# Designing a nanobody against Glutaredoxin-8

Our target is Glutaredoxin-8 from Saccharomycodaceae: MSSKLDIARDLVSKNKFFQLTAAWCPDCVYTYRIYDKFGIKSKFAFFDVADLDRRSREYQEYRDAFTKVAGGVTNLPTVFVNGKFWATEAEFLKWEKNGTLEQEFKKVGLL

We start from this nanobody, numbered sequentially and not by an antibody scheme: DVQLQASGGGSVQAGGSLRLSCVASQNISDFNTIGWYRQVPGSQRERVALILFGVPSYAGSVEGRFTISRDNAKNSIYLQMNNLKPEDSAVYYCRAKKSDEYWGQGTQVTVSS

Folding the sequences together gives this model.
Amino acid sequence: MSSKLDIARDLVSKNKFFQLTAAWCPDCVYTYRIYDKFGIKSKFAFFDVADLDRRSREYQEYRDAFTKVAGGVTNLPTVFVNGKFWATEAEFLKWEKNGTLEQEFKKVGLL
Amino acid sequence: DVQLQASGGGSVQAGGSLRLSCVASQNISDFNTIGWYRQVPGSQRERVALILFGVPSYAGSVEGRFTISRDNAKNSIYLQMNNLKPEDSAVYYCRAKKSDEYWGQGTQVTVSS
Repeated sequence: MSSKLDIARDLVSKNKFFQLTAAWCPDCVYTYRIYDKFGIKSKFAFFDVADLDRRSREYQEYRDAFTKVAGGVTNLPTVFVNGKFWATEAEFLKWEKNGTLEQEFKKVGLL
Repeated sequence: DVQLQASGGGSVQAGGSLRLSCVASQNISDFNTIGWYRQVPGSQRERVALILFGVPSYAGSVEGRFTISRDNAKNSIYLQMNNLKPEDSAVYYCRAKKSDEYWGQGTQVTVSS
């Protein structure tokens, strides 16, 4: 019987570019705009928790599971690359301000 | 473009069963989320059952009564609805999602007491 933690580990490991995301989250929408700008959105597997009832035990169990896989990061979006936590919106904001988005995306094979 | 064709709706007495089908125009294994929503006129569309990255997820009001399944060979998504109640009456829509989402035209389910 698979726990939500086992599911989260499996999803993060088998998808090279994986994002825990929510359609109602402004920080997540910000990342969609960036991905559209660089033409990379289709490279991601998006686990959208807006598809779950935010009041449910199921929702909280998935949030807790992905937080553990991310080493304690609770932010949405939580972005994983090659099975490891990579970034939240904070990194994207920094890279956009510094003009290094393209460089960072190239480092991990998004570009 | 992805096209979804829902069928299997109808009228049934409370306690009865129905099976909804949704046929996709492309391979349903290409989608990360597939499933069913329902809508009563004047209300917002609500989630009924999804397969989210291969894992079934149900609304609390239908858990134990409804079963979602898929048949990749037939490009089809199914919703087996058992022990139907009048409050299950709605238009049921199938949905498939990857980076974009696609909806079927809906099929009416009417449960009489």

Every structure and binding change here is a computational prediction, not an observation.

## L52M and F53Y

Let's begin with L52M and F53Y, both in the binder's CDR2 loop. Computationally, this candidate binds more favorably than the starting design.

Met52 keeps the old leucine's contacts with target Phe47 and Leu52, and also reaches Asp51. Tyr53 gives up target Ala45 but stays against Leu11, Phe46 and Phe47, adding a hydrogen bond to the Phe46 backbone. Either the flexible methionine or the new bond could explain the gain. We carry both substitutions forward.

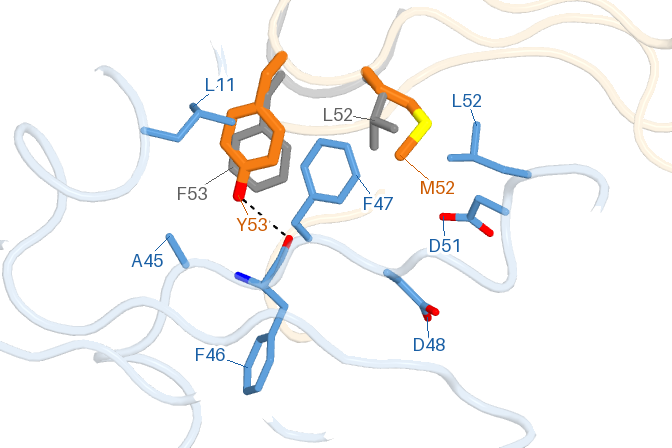
L52M and F53Y near target Leu11, Phe46, Phe47 and Asp51, with old side chains gray, new ones orange and target residues blue. In every panel, a dashed line is a polar contact in that particular model; the text follows the consensus of the predictions, so the two can differ.

## L50Y and V55G

Staying in CDR2, we try L50Y with V55G. This variant is expected to bind far more weakly than the best design so far.

Binder Leu50 rests against target Asp51, while Val55 grazes target Ile7 and Tyr62. After the substitutions, the nanobody cannot be placed reliably. Tyrosine might crowd the site, or glycine might loosen the loop, but we have no contacts to check. We keep neither.

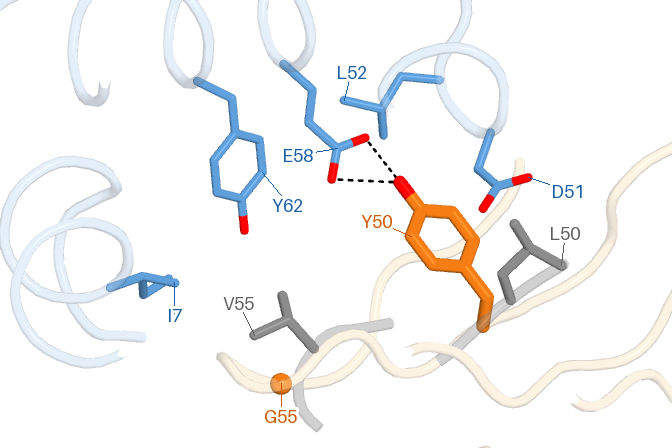
L50Y and V55G with target Ile7, Asp51 and Tyr62.

## S99Y

Now we move to CDR3 for S99Y. The candidate is predicted to associate with the target more readily than the best design so far.

The small serine touches only target Phe46. Tyrosine keeps that contact, lies against target Ser42 and hydrogen-bonds to its backbone. A large ring with a polar tip seems well suited to spanning an aromatic patch and nearby exposed backbone. Tyr99 stays.

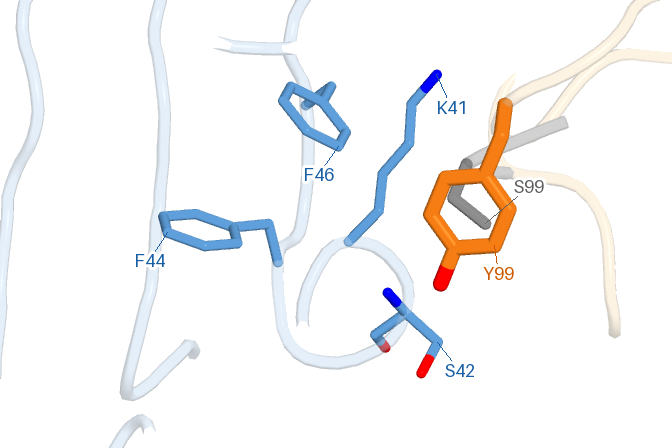
S99Y beside target Lys41, Ser42, Phe44 and Phe46.

## Y53W and Y99K

Next we pair Y53W with Y99K. In the calculation, this binder compares very unfavorably with the best design so far.

Trp53 preserves the tyrosine's contacts, including the backbone hydrogen bond, and adds target Ala45. Lys99, however, loses target Ser42 and Phe46 and finds no stable partner. That points to position 99, although we cannot exclude a cost from the bulkier tryptophan. Both tyrosines remain.

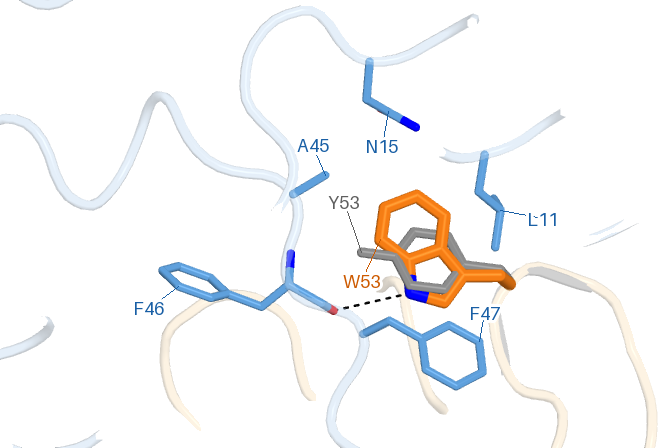
Y53W among target Leu11, Ala45, Phe46 and Phe47.

## V55I and Y99K

Here Y99K comes with V55I. We expect much weaker binding than for the best design so far.

Ile55 settles against target Ile7, which valine only brushes, and binder Tyr53 picks up target Ala45. Yet Lys99 again holds nothing steadily. Since this candidate and the previous one share Y99K, losing that tyrosine's packing and hydrogen bond is the likeliest explanation. Neither substitution goes forward.

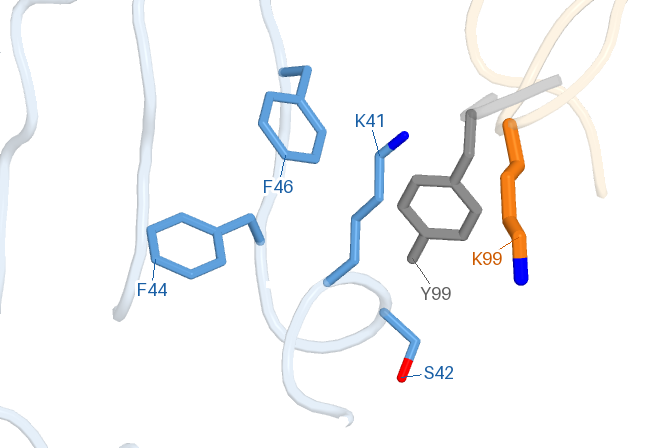
Y99K beside target Lys41, Ser42, Phe44 and Phe46.

## N32F and R95W

Now take N32F in CDR1 together with R95W in CDR3. The modelled complex forms more readily than with the best design so far.

Asn32 hardly reaches target Phe46, whereas Phe32 lies against Ala45 and Phe46, a hydrophobic match for this strand. Binder Tyr99 also gains a hydrogen bond to the backbone of target Phe44. Meanwhile, Trp95 trades arginine's salt bridge with target Asp51 for a glancing touch. The contacts suggest that Phe32 supplies the gain, but this candidate cannot separate the substitutions. We adopt both.

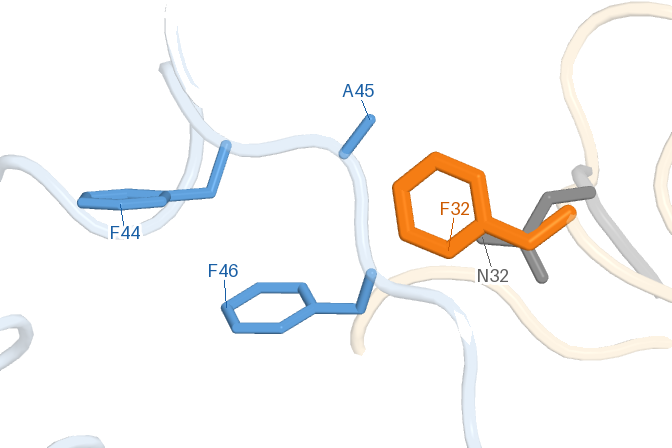
N32F next to target Phe44, Ala45 and Phe46.

## F32N

What happens if we apply F32N alone, leaving Trp95 in place? Computed binding is far less favorable than for the best design so far.

Asparagine loses target Ala45 and only skims Phe46. Binder Tyr99 also loses its contact with target Lys41 and its bond to the Phe44 backbone. This isolates the value of Phe32, which appears both to cover the strand and to help seat Tyr99. We keep the phenylalanine.

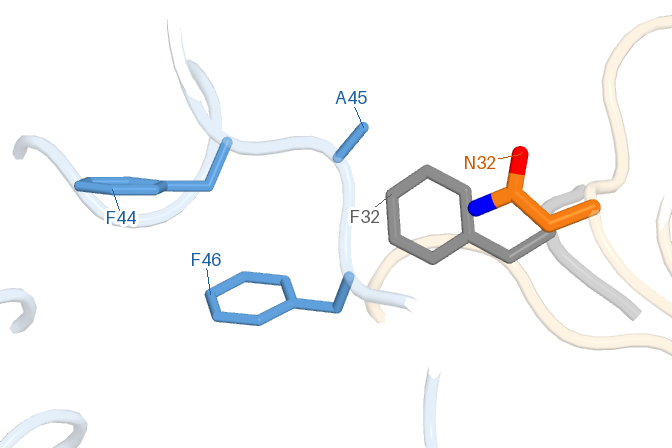
F32N next to target Phe44, Ala45 and Phe46.

## Y53R and W95R

This candidate introduces arginines through Y53R and W95R. Its predicted binding is much weaker than that of the best design so far.

Arg95 restores the salt bridge to target Asp51, and binder Thr33 and Met52 gain contacts there too. Arg53 still meets target Leu11 and Phe47, but loses both the packing and the hydrogen bond at Phe46. Apparently, the gains around Asp51 cannot make up for replacing the tyrosine. We set both substitutions aside.

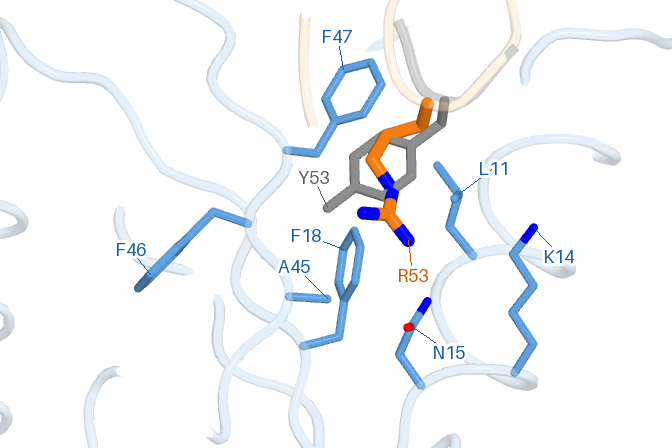
Y53R with target Leu11, Lys14, Phe46 and Phe47.

## Y53R

Now consider Y53R by itself. This variant is predicted to associate far less readily than the best design so far.

Here arginine lies along target Ala45, Phe46 and Phe47, without the Leu11 contact or the backbone bond. Binder Phe32 loses target Ala45, and Tyr99 lets go of target Ser42, although Thr33 and Met52 again gain contacts with target Asp51. So Y53R alone is enough for a large loss, plausibly because a flexible, charged chain suits this hydrophobic patch poorly. Tyr53 stays.

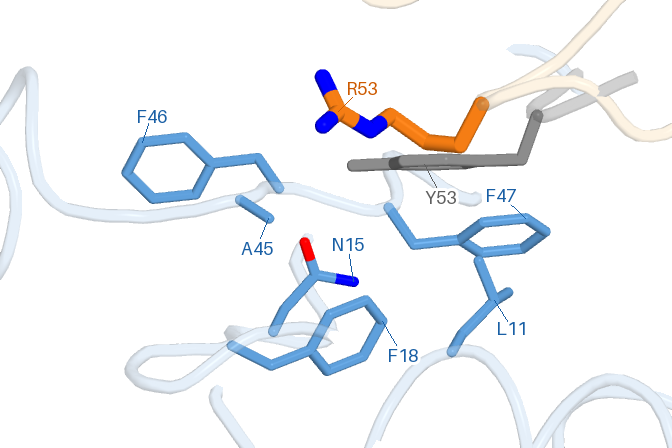
Y53R among target Leu11, Ala45, Phe46 and Phe47.

## F32Q and M52N

Next come F32Q and M52N. Computationally, the pair fares far worse than the best design so far.

Phe32 covers target Ala45 and Phe46, and Met52 covers target Phe47 and Leu52. With polar amides in their place, no dependable bound arrangement emerges. Lost hydrophobic packing is a reasonable inference, though we cannot divide the cost between the positions. We take neither substitution.

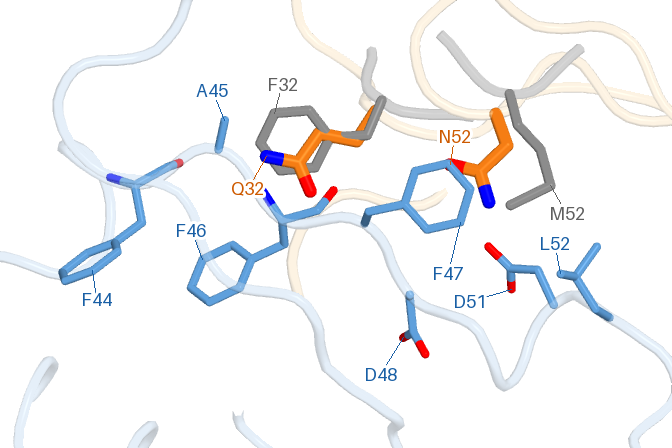
F32Q and M52N with target Ala45, Phe46, Phe47 and Leu52.

## S57P

Back in CDR2, we try S57P. The variant is expected to bind much more weakly than the best design so far.

Ser57 hydrogen-bonds to Glu58 on a target helix. Proline has neither a hydroxyl nor a backbone amide hydrogen to donate, and it restricts the chain's shape. Either effect could matter, but the predicted placement is too uncertain to tell. We retain serine.

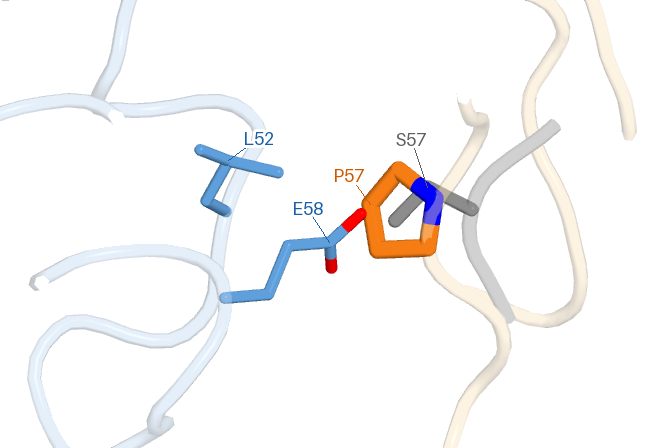
S57P near target Leu52 and Glu58, with the variant laid onto the earlier design's pose.

## L50D and Y53K

This candidate brings in opposite charges with L50D and Y53K. It is modelled as associating far less readily than the best design so far.

Again we have no trustworthy complex to inspect. Asp50 would put a negative charge near target Asp51, which leucine lightly touches. Lys53 would remove the ring that sits against target Leu11, Phe46 and Phe47. Both are plausible costs, and we keep neither substitution.

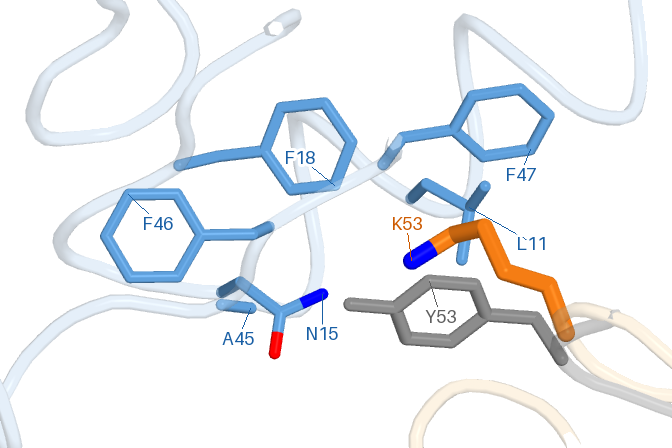
Y53K near target Leu11, Phe46 and Phe47, with the variant superimposed on the earlier design's pose.

## L50I

Now we look at L50I. Computationally, this binder performs comparably to the best design so far.

Isoleucine sits more fully against target Asp51 than leucine does, and binder Met52 and Trp95 also close in on that residue. Why doesn't this help? Perhaps nonpolar contact with a charged aspartate is worth little. With no clear gain, we stay with Leu50.

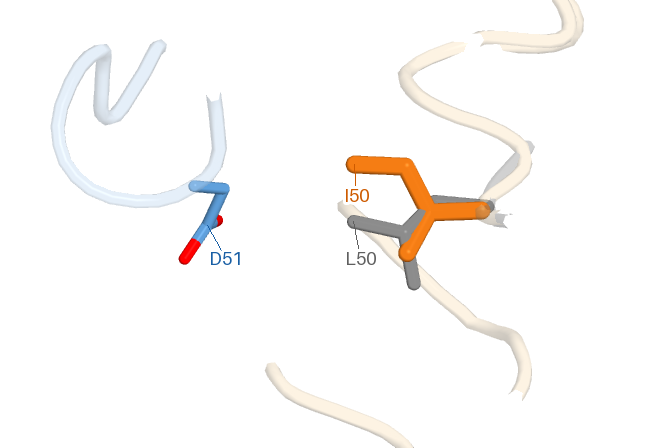
L50I beside target Asp51.

## F32W and Y53A

Here F32W enlarges one ring while Y53A removes another. We expect weaker binding than for the best design so far.

Trp32 keeps target Phe46 and exchanges Ala45 for the target's own Tyr32. Ala53 reaches only target Phe47, and binder Tyr99 loses its backbone bonds to target Ser42 and Phe44. In return, binder Thr33 hydrogen-bonds to target Asp51, and framework Arg47 forms a salt bridge with target Glu58. These gains may cushion the loss, which is milder than with Y53R. Neither substitution is kept.

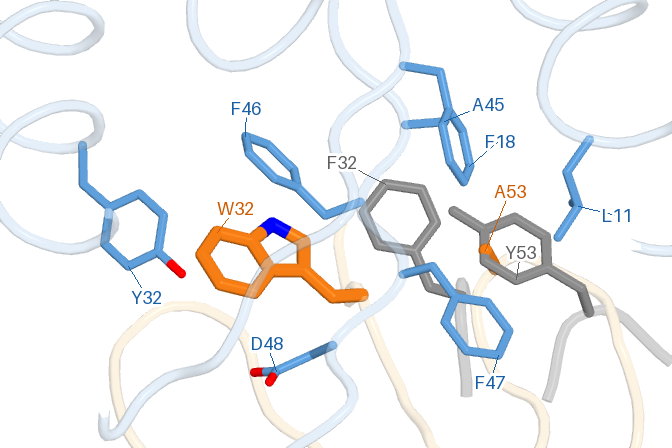
F32W and Y53A with target Leu11, Tyr32, Phe46 and Phe47.

## K97R

In CDR3, we next try K97R. The candidate is predicted to engage the target far less readily than the best design so far.

Lys97 lies against target Asp48 and forms salt bridges with Asp48 and Asp51. Arginine retains only the Asp51 bridge. Binder Thr33 gains a hydrogen bond there, but Tyr53 loses its packing against target Phe46, and Tyr99 its bond to target Phe44. The charge is unchanged, so shape probably matters: arginine's broad, flat tip may not fit where lysine's compact one does. Lys97 remains.

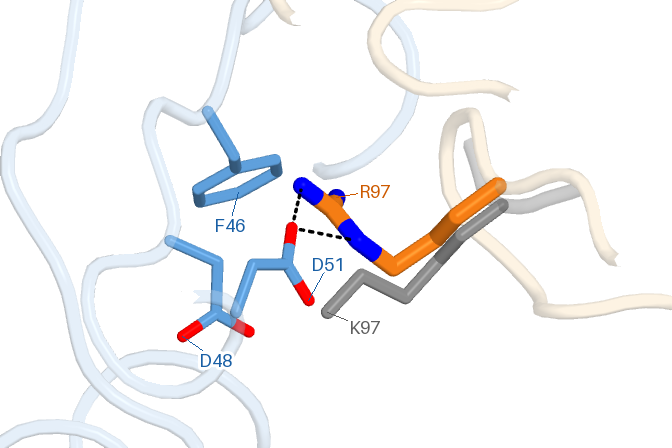
K97R with target Phe46, Asp48 and Asp51.

## M52F

We return to CDR2 for M52F. Calculated binding is far less favorable than for the best design so far.

Phenylalanine keeps target Phe47 and Leu52 and adds Asp48 and Asp51. Binder Arg47 also reaches target Leu52, and Tyr53 bonds to the target's Phe47 backbone, while Val55 loses target Ile7. These contacts don't explain so large a drop, though a rigid ring might crowd the aspartates that binder Lys97 pairs with. We keep methionine.

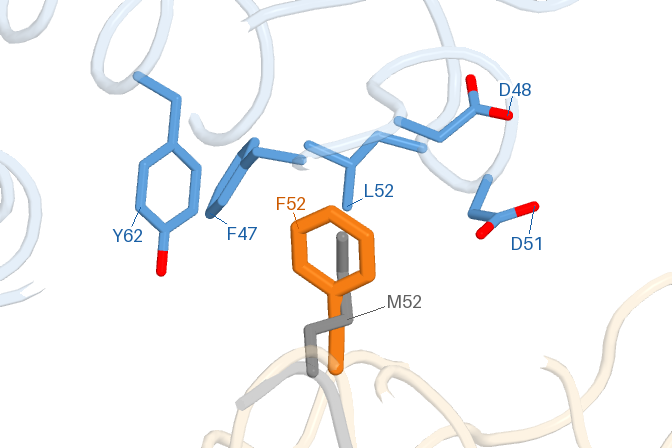
M52F among target Phe47, Asp48, Asp51 and Leu52.

## Y99D

Now consider Y99D. This variant is expected to show much weaker binding than the best design so far.

Tyr99 rests against target Lys41, Ser42 and Phe46 and hydrogen-bonds to the backbones of Ser42 and Phe44. With aspartate, the binder finds no convincing position. A short, charged side chain probably cannot cover the same surface, even with a target lysine nearby. Tyr99 stays.

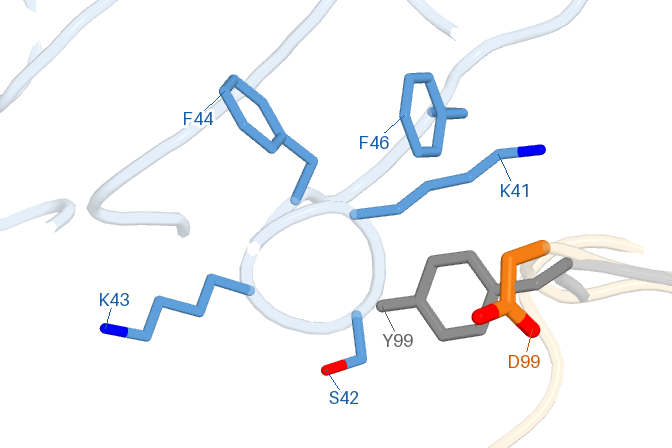
Y99D beside target Lys41, Ser42, Phe44 and Phe46.

## N32F, L52M, F53Y, R95W and S99Y together

Our best design overall carries these five substitutions. It is predicted to bind far better than the starting nanobody, and its interface is modelled with confidence.

Here is its sequence: DVQLQASGGGSVQAGGSLRLSCVASQNISDFFTIGWYRQVPGSQRERVALIMYGVPSYAGSVEGRFTISRDNAKNSIYLQMNNLKPEDSAVYYCWAKKYDEYWGQGTQVTVSS

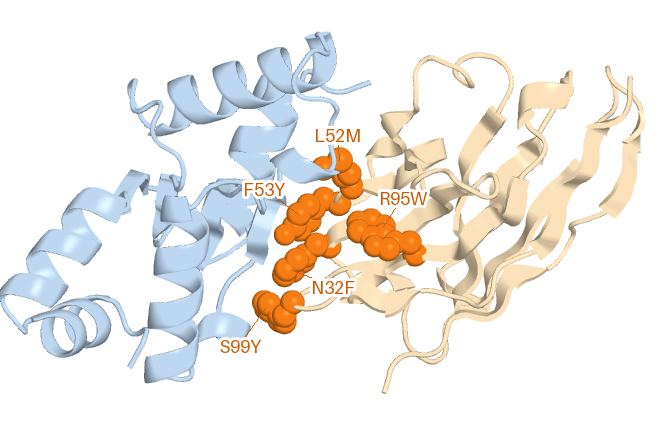
The whole complex, with the target pale blue, the binder pale orange and the side chains changed from the start as orange spheres.

So what does this target want from a binder? The predictions favor aromatic cover around its strand from Ala45 to Phe47. Binder Phe32 covers Ala45 and Phe46, while Tyr53 and Tyr99 combine ring packing with hydrogen bonds to the target backbone. Beside them, binder position 52 does best with a flexible hydrophobic chain such as methionine, and Val55 lies against target Ile7.

On the acidic side, the predictions favor lysine at binder position 97, bridging target Asp48 and Asp51, and serine at 57 for target Glu58. Position 50 accepts leucine or isoleucine. The best design manages without a salt bridge from position 95, although Trp95 has no demonstrated benefit of its own.

The predictions argue against charged residues at binder positions 53 and 99, polar amides at 32, phenylalanine at 52, proline at 57 and arginine at 97. And be wary of chasing extra contacts around target Asp51, because several candidates gain them without any improvement in predicted binding.